# Reading a nanobody interface on a TfoX family protein

The starting design was a 126-residue nanobody that lay against helices and loops of its target, a TfoX family protein from Actinomycetes. All structures and outcomes here were computed, and none rests on a binding measurement.

Target sequence: MAFDEELAARVRDAVEVRAGGPADEKKMFGGLVFLVNTHMAVGLHHGGGLIMTVGAGGEAAALEHGAVPMERSGWVTVPDEAVADDDALAWWVDTGVAAARARPAKNPRARSVRSGTRP

Starting nanobody: QVQLVESGGGPVEAGGSLRLSCAASGRTDSIYLMAWFRQAPGKEREFLSVLRWSTGKTSIADSVKGRFTMSRDPAKITVYLQMNGLKPEDTAVYYCAARLKLGRSRSGGYRYSIDWGQGTQVTVSS

Numbering runs sequentially along each chain, and residues are the nanobody's unless marked as the target's. In the framework, Phe37 and Phe47 together covered target Glu59, Ala60, Leu63 and Pro69, Trp116 met target Ala60, and Asp62 and Lys65 engaged target Glu71. The third binding loop, CDR3, reached across target Leu63, Glu64, Gly66, Glu81 and Ala82. Each variant was compared with the best design so far, called the parent sequence.

## Around target Leu63 and Gly66

The first variant combined L33I, R99Q and S107T. Leu33 had grazed target Leu63 and Val68, Arg99 had rested on target Leu63 and Gly66, and Ser107 had no lasting partner. The result was a large predicted gain, and this became the parent sequence. Ile33 settled against target Val68, Gln99 hydrogen-bonded to the backbone of target Leu63 and Ala67, and Thr107 bonded to target Asp85. An amide suits exposed backbone and a hydroxyl suits a carboxylate, so both may have helped, though no replacement was tested alone.

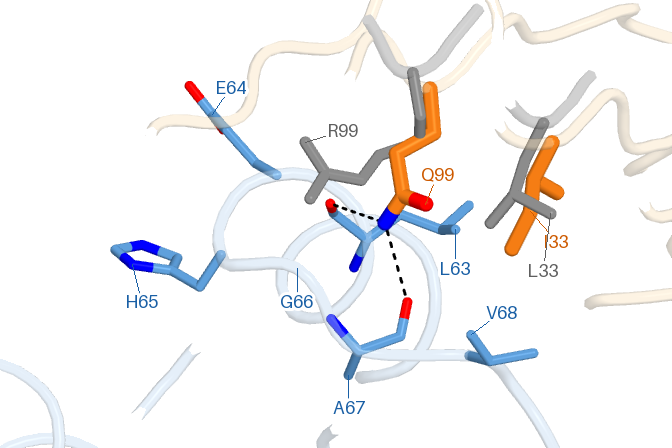
R99Q and L33I by target Leu63 to Val68, with old side chains gray, new ones orange and target residues blue. Here and below, any dashes link polar atoms that lie close in one sampled model; the text counts only contacts that most of the models share.

Next came A35S and Y112L. Ala35 had made no stable contact, while Tyr112 had covered target His65, Gly66 and Ala82. Predicted affinity fell sharply. Leu112 only skimmed that patch, Ser35 grazed target Leu63, and CDR3 lost hydrogen bonds to target Glu81 and Asp85. Glycine leaves room for a flat ring to lie against the backbone, so the tyrosine may have been steadying the whole loop.

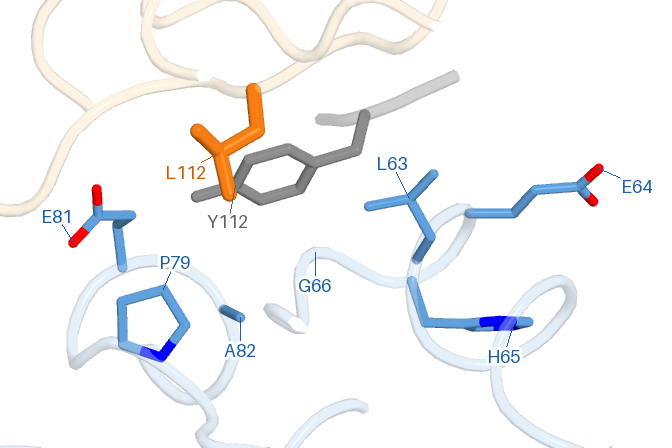
Y112L beside target His65, Gly66 and Ala82.

A35R, Y110F, Y112R and I114L revisited those two positions and added two more. Tyr110 had formed a backbone hydrogen bond with target Glu81, and Ile114 had leaned on target Leu63 and Glu64. Predicted binding was much weaker. No reliable placement of the nanobody emerged, so contacts could not explain the loss.

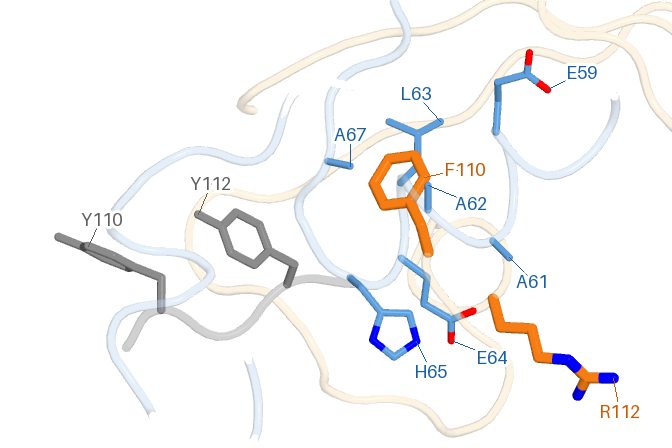
Y112R and Y110F overlaid on the parent's pose, near target Leu63, Glu64 and His65.

Another variant carried V50Y, Q99M and Y110H. Val50 had touched target Val68, while Gln99 and Tyr110 had both bonded to target backbone. This brought a large predicted loss and no trustworthy bound structure. Methionine cannot reproduce glutamine's side-chain hydrogen bonds, which is one possible cause among the three changes.

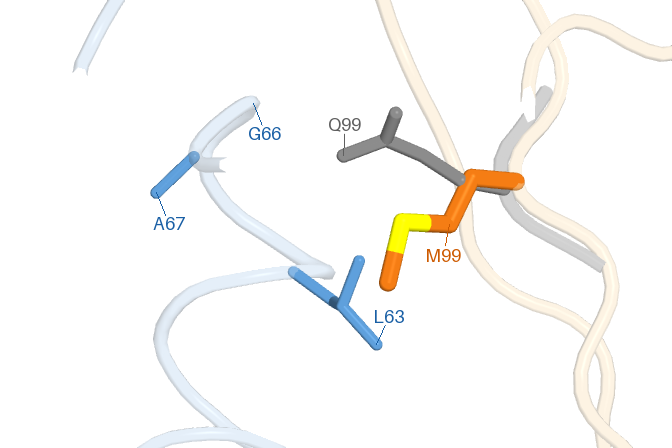
Q99M overlaid on the parent's pose, near target Leu63, Gly66 and Ala67.

Q99R, K101I, S105T and I114V followed. Gln99 and Ile114 had shared target Leu63, Lys101 had formed a salt bridge with target Glu81, and Ser105 had hydrogen-bonded to target Asp85. The set was predicted to weaken binding. Arg99 still bonded to target backbone and Val114 kept isoleucine's partners, but Ile101 and Thr105 made no lasting contact, and Tyr110 lost its backbone bond. A looser hold on the two target acids may have been responsible.

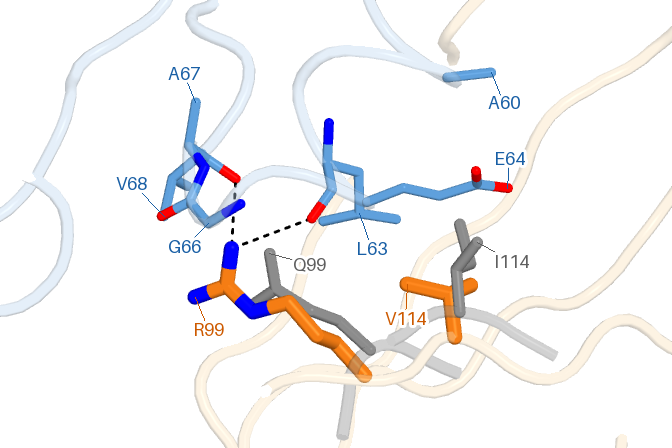
Q99R and I114V beside target Leu63, Glu64, Gly66 and Ala67.

I33N was then paired with I114V. The two isoleucines had rested on target Val68 and on target Leu63 and Glu64, respectively. Predicted affinity rose, and both replacements entered the parent sequence. Asn33 only brushed target Val68, and Val114 kept the same neighbors with one carbon fewer. These contacts offered no clear reason for the gain.

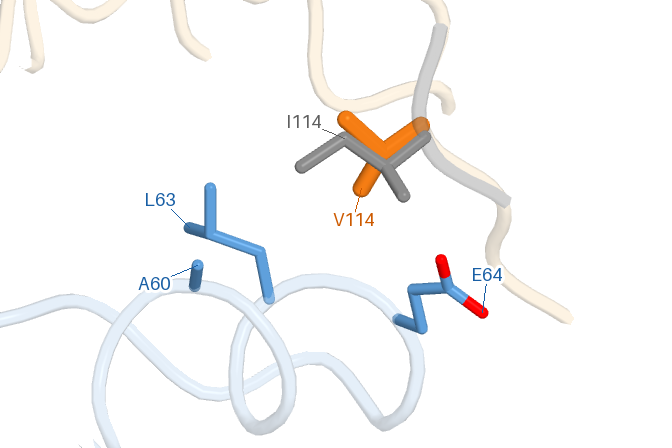
I114V beside target Ala60, Leu63 and Glu64.

## The loops facing target Val68, Glu81 and Asp85

S59V, S105Y, Y110K and V114E came together. Ser59 had grazed target Glu71, Ser105 and Tyr110 had bonded to target Asp85 and Glu81, and Val114 had lain on target Leu63 and Glu64. A large predicted loss followed. The binding arrangement was too uncertain to read, although a glutamate at 114 might be repelled by target Glu64.

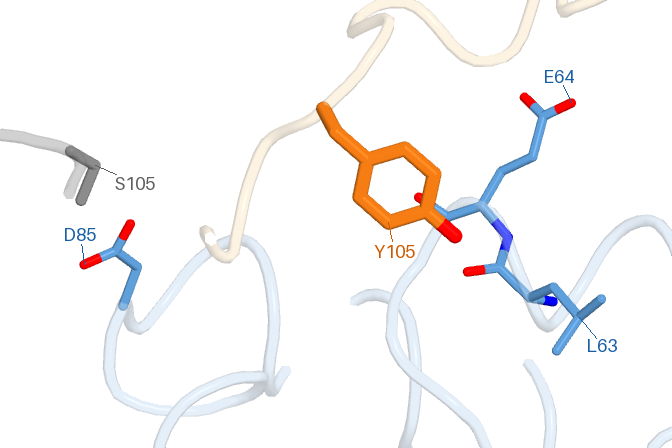
S105Y overlaid on the parent's pose, with target Leu63, Glu64 and Asp85.

The next variant held N33Q, R52W, Y110D and Y112G. Asn33 and Arg52 had lightly touched target Val68, Tyr110 had held target Glu81, and Tyr112 had covered the patch around target Gly66. Predicted binding was far weaker, again without a dependable structure. Removing two rings while introducing an acid near target Glu81 was a plausible cause.

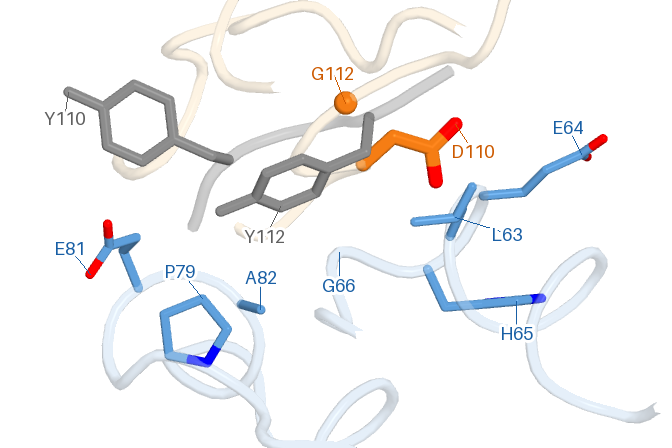
Y112G and Y110D overlaid on the parent's pose, near target Gly66, Glu81 and Ala82.

Y32N, N33L, K101I and S105T were tried as a group. Tyr32 had skimmed target Val68, Pro79 and Glu81, and Asn33 the first of these. Lys101 had paired with target Glu81, and Ser105 with target Asp85. The group was predicted to strengthen binding and was carried forward. Leu33 nestled against target Val68 as Val50 withdrew, Thr105 both bonded to and pressed on target Asp85, and Gln99 reached target Gly66. Asn32 and Ile101 had no steady partners, so the Lys101 salt bridge appeared dispensable. K101I and S105T had also appeared in an earlier predicted loss, where Thr105 missed its partner, suggesting that their effect depended on the surrounding sequence.

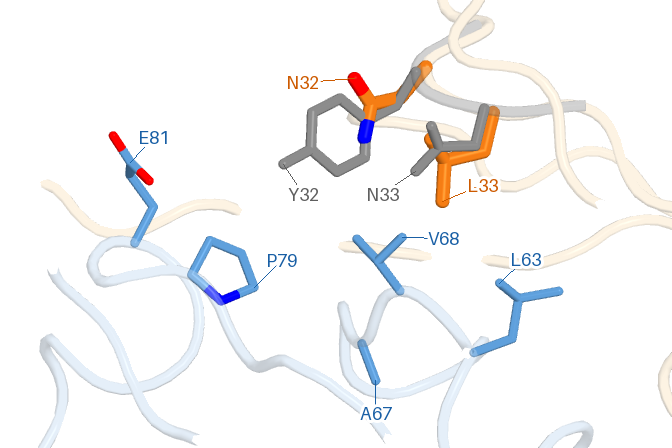
N33L and Y32N near target Val68, Pro79 and Glu81.

R52E and Y112N replaced an arginine at the edge of target Val68 and the ring over target His65, Gly66 and Ala82. Predicted affinity fell steeply. Glu52 found no partner, Asn112 made only glancing contact with target Glu64 and Gly66, and Gln99 slipped off target Gly66. A small amide probably could not cover the surface the ring had occupied.

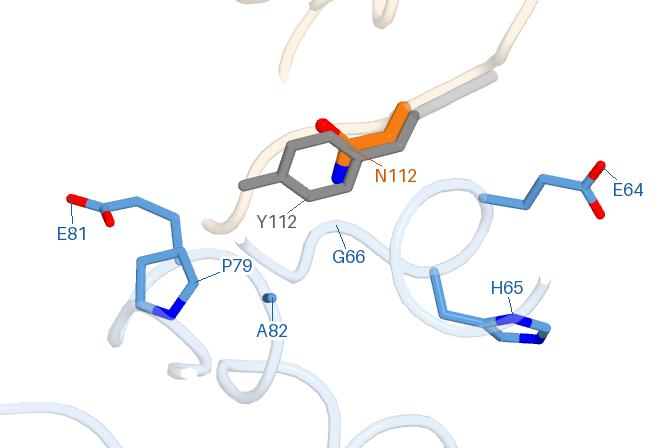
Y112N beside target Glu64, His65, Gly66 and Ala82.

Within CDR3, T105L, G108Y and G109N changed a threonine bonded to target Asp85 and two glycines that had brushed target Glu81 and Ala84. The outcome was a predicted loss. Leu105 lost contact and Tyr108 hardly reached target Ala84, although Asn109 bonded to that residue's backbone and touched target Asp85. The new bond may not have repaid the missing hydroxyl or the glycines' freedom to turn.

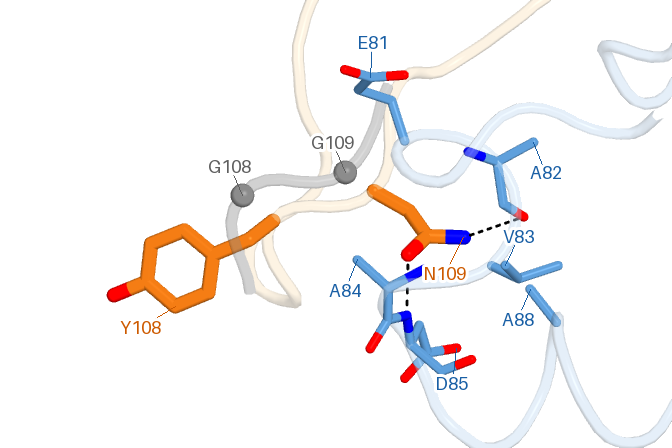
G109N and G108Y near target Glu81, Ala84 and Asp85.

## Along the target's His65 to Pro69 stretch

L33K, V50P and Y112V all faced this stretch. Leu33 had sat on target Val68, Val50 had grazed target Pro69, and Tyr112 had spanned target His65, Gly66 and Ala82. The combination was predicted to weaken binding greatly. Lys33 and Pro50 kept their predecessors' contacts, but Val112 retained only target Gly66, again suggesting that the missing ring mattered.

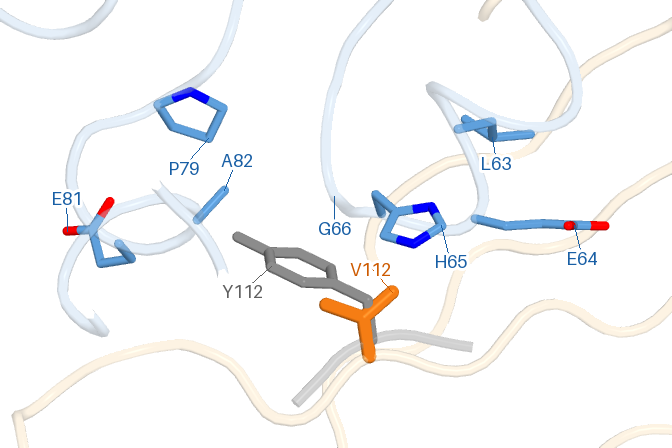
Y112V beside target His65, Gly66 and Ala82.

Q99R, T105G, Y112F and V114I came next. Gln99 and Val114 had flanked target Leu63, Thr105 had bonded to target Asp85, and Tyr112 had occupied its usual patch. Predicted binding was weaker. Arg99 added a bond to the backbone of target Gly66 and Ile114 kept valine's partners, but Gly105 lost target Asp85 and Phe112 lost target His65. The loss was smaller than in the other variants that changed Tyr112, consistent with phenylalanine preserving part of its role.

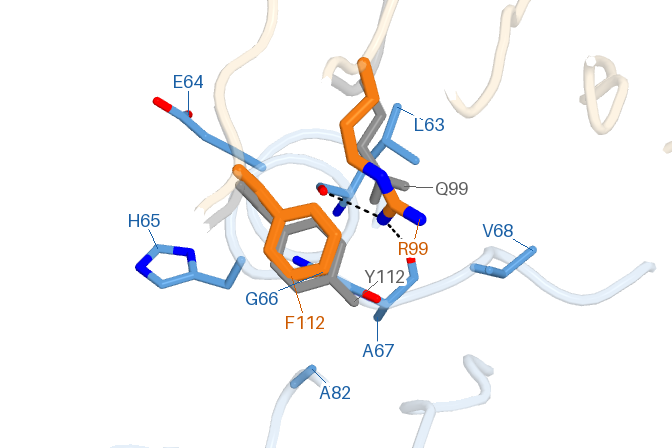
Q99R and Y112F near target Leu63, His65, Gly66 and Ala82.

## From target Val68 to Ala84 and Asp85

L33A and G108P altered the leucine on target Val68 and a glycine that had skimmed target Glu81 and Ala84. Predicted affinity fell. Ala33 no longer held target Val68, though Val50 and Arg52 closed in on it. Pro108 rested on target Ala84, while Tyr110 lost its backbone bond to target Glu81. Either the shorter side chain or a stiffer loop could have been responsible.

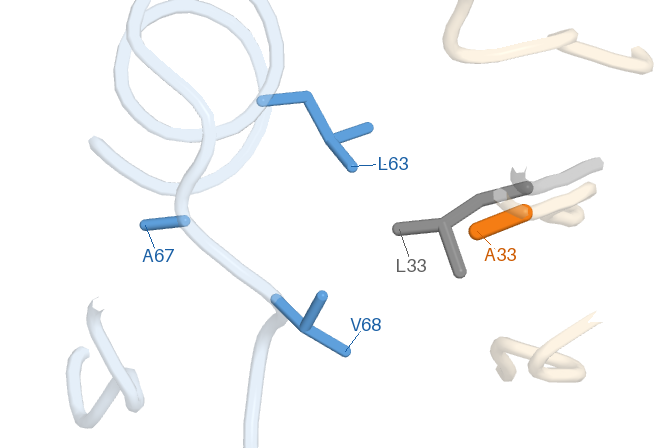
L33A near target Leu63, Ala67 and Val68.

L33T, V50I, T107D and Y110T changed residues that had met target Val68, Pro69 (lightly), Asp85 and Glu81, respectively. This gave a predicted loss. Thr33 left target Val68 and Ile50 took it up, while Thr110 preserved the backbone bond. Asp107 put a negative charge beside target Asp85 where a hydrogen bond had been, making repulsion a likely contributor.

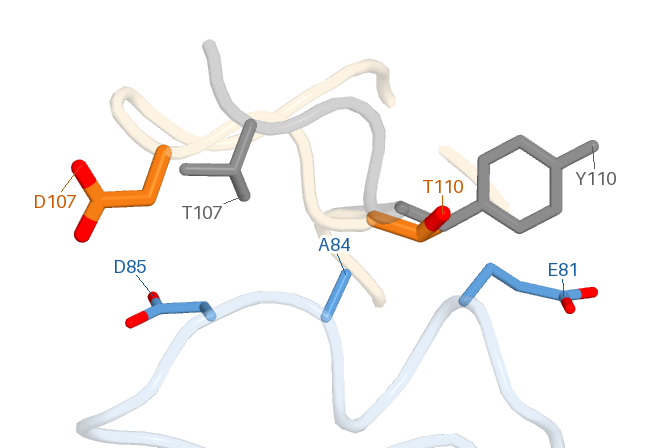
T107D and Y110T near target Glu81, Ala84 and Asp85.

## The whole interface

The best design came from the variant that combined Y32N, N33L, K101I and S105T. It showed a large predicted gain over the start, with a confidently modelled interface. Position 33 had returned to leucine, leaving Y32N, R99Q, K101I, S105T, S107T and I114V as the net replacements.

Final nanobody: QVQLVESGGGPVEAGGSLRLSCAASGRTDSINLMAWFRQAPGKEREFLSVLRWSTGKTSIADSVKGRFTMSRDPAKITVYLQMNGLKPEDTAVYYCAAQLILGRTRTGGYRYSVDWGQGTQVTVSS

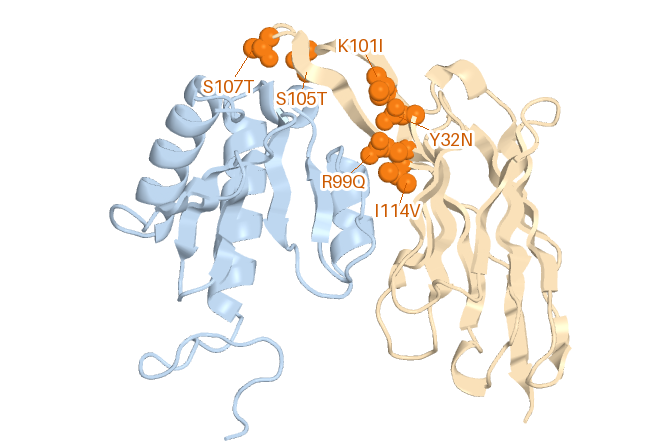
The final complex, with the target pale blue, the nanobody pale orange and side chains that differ from the start as orange spheres.

For this target, the predictions favor an aromatic ring at 112, preferably tyrosine, over target His65, Gly66 and Ala82. They favor glutamine at 99 to meet the backbone of target Leu63 and Ala67, and small hydroxyl side chains at 105 and 107 for target Asp85. Tyr110 supplied a backbone bond to target Glu81, and a compact hydrophobic residue such as Val114 suited target Leu63. Leucine at 33 fitted target Val68, although asparagine was tolerated. The framework contacts of Phe37, Phe47, Asp62, Lys65 and Trp116 completed the interface, but those positions were never varied.

The predictions argue against removing the ring at 112, placing acids beside target Asp85 or Glu64, dropping the hydroxyl at 105, or putting bulky or rigid residues at 108. Because every variant changed several residues at once, each of these preferences remains an inference.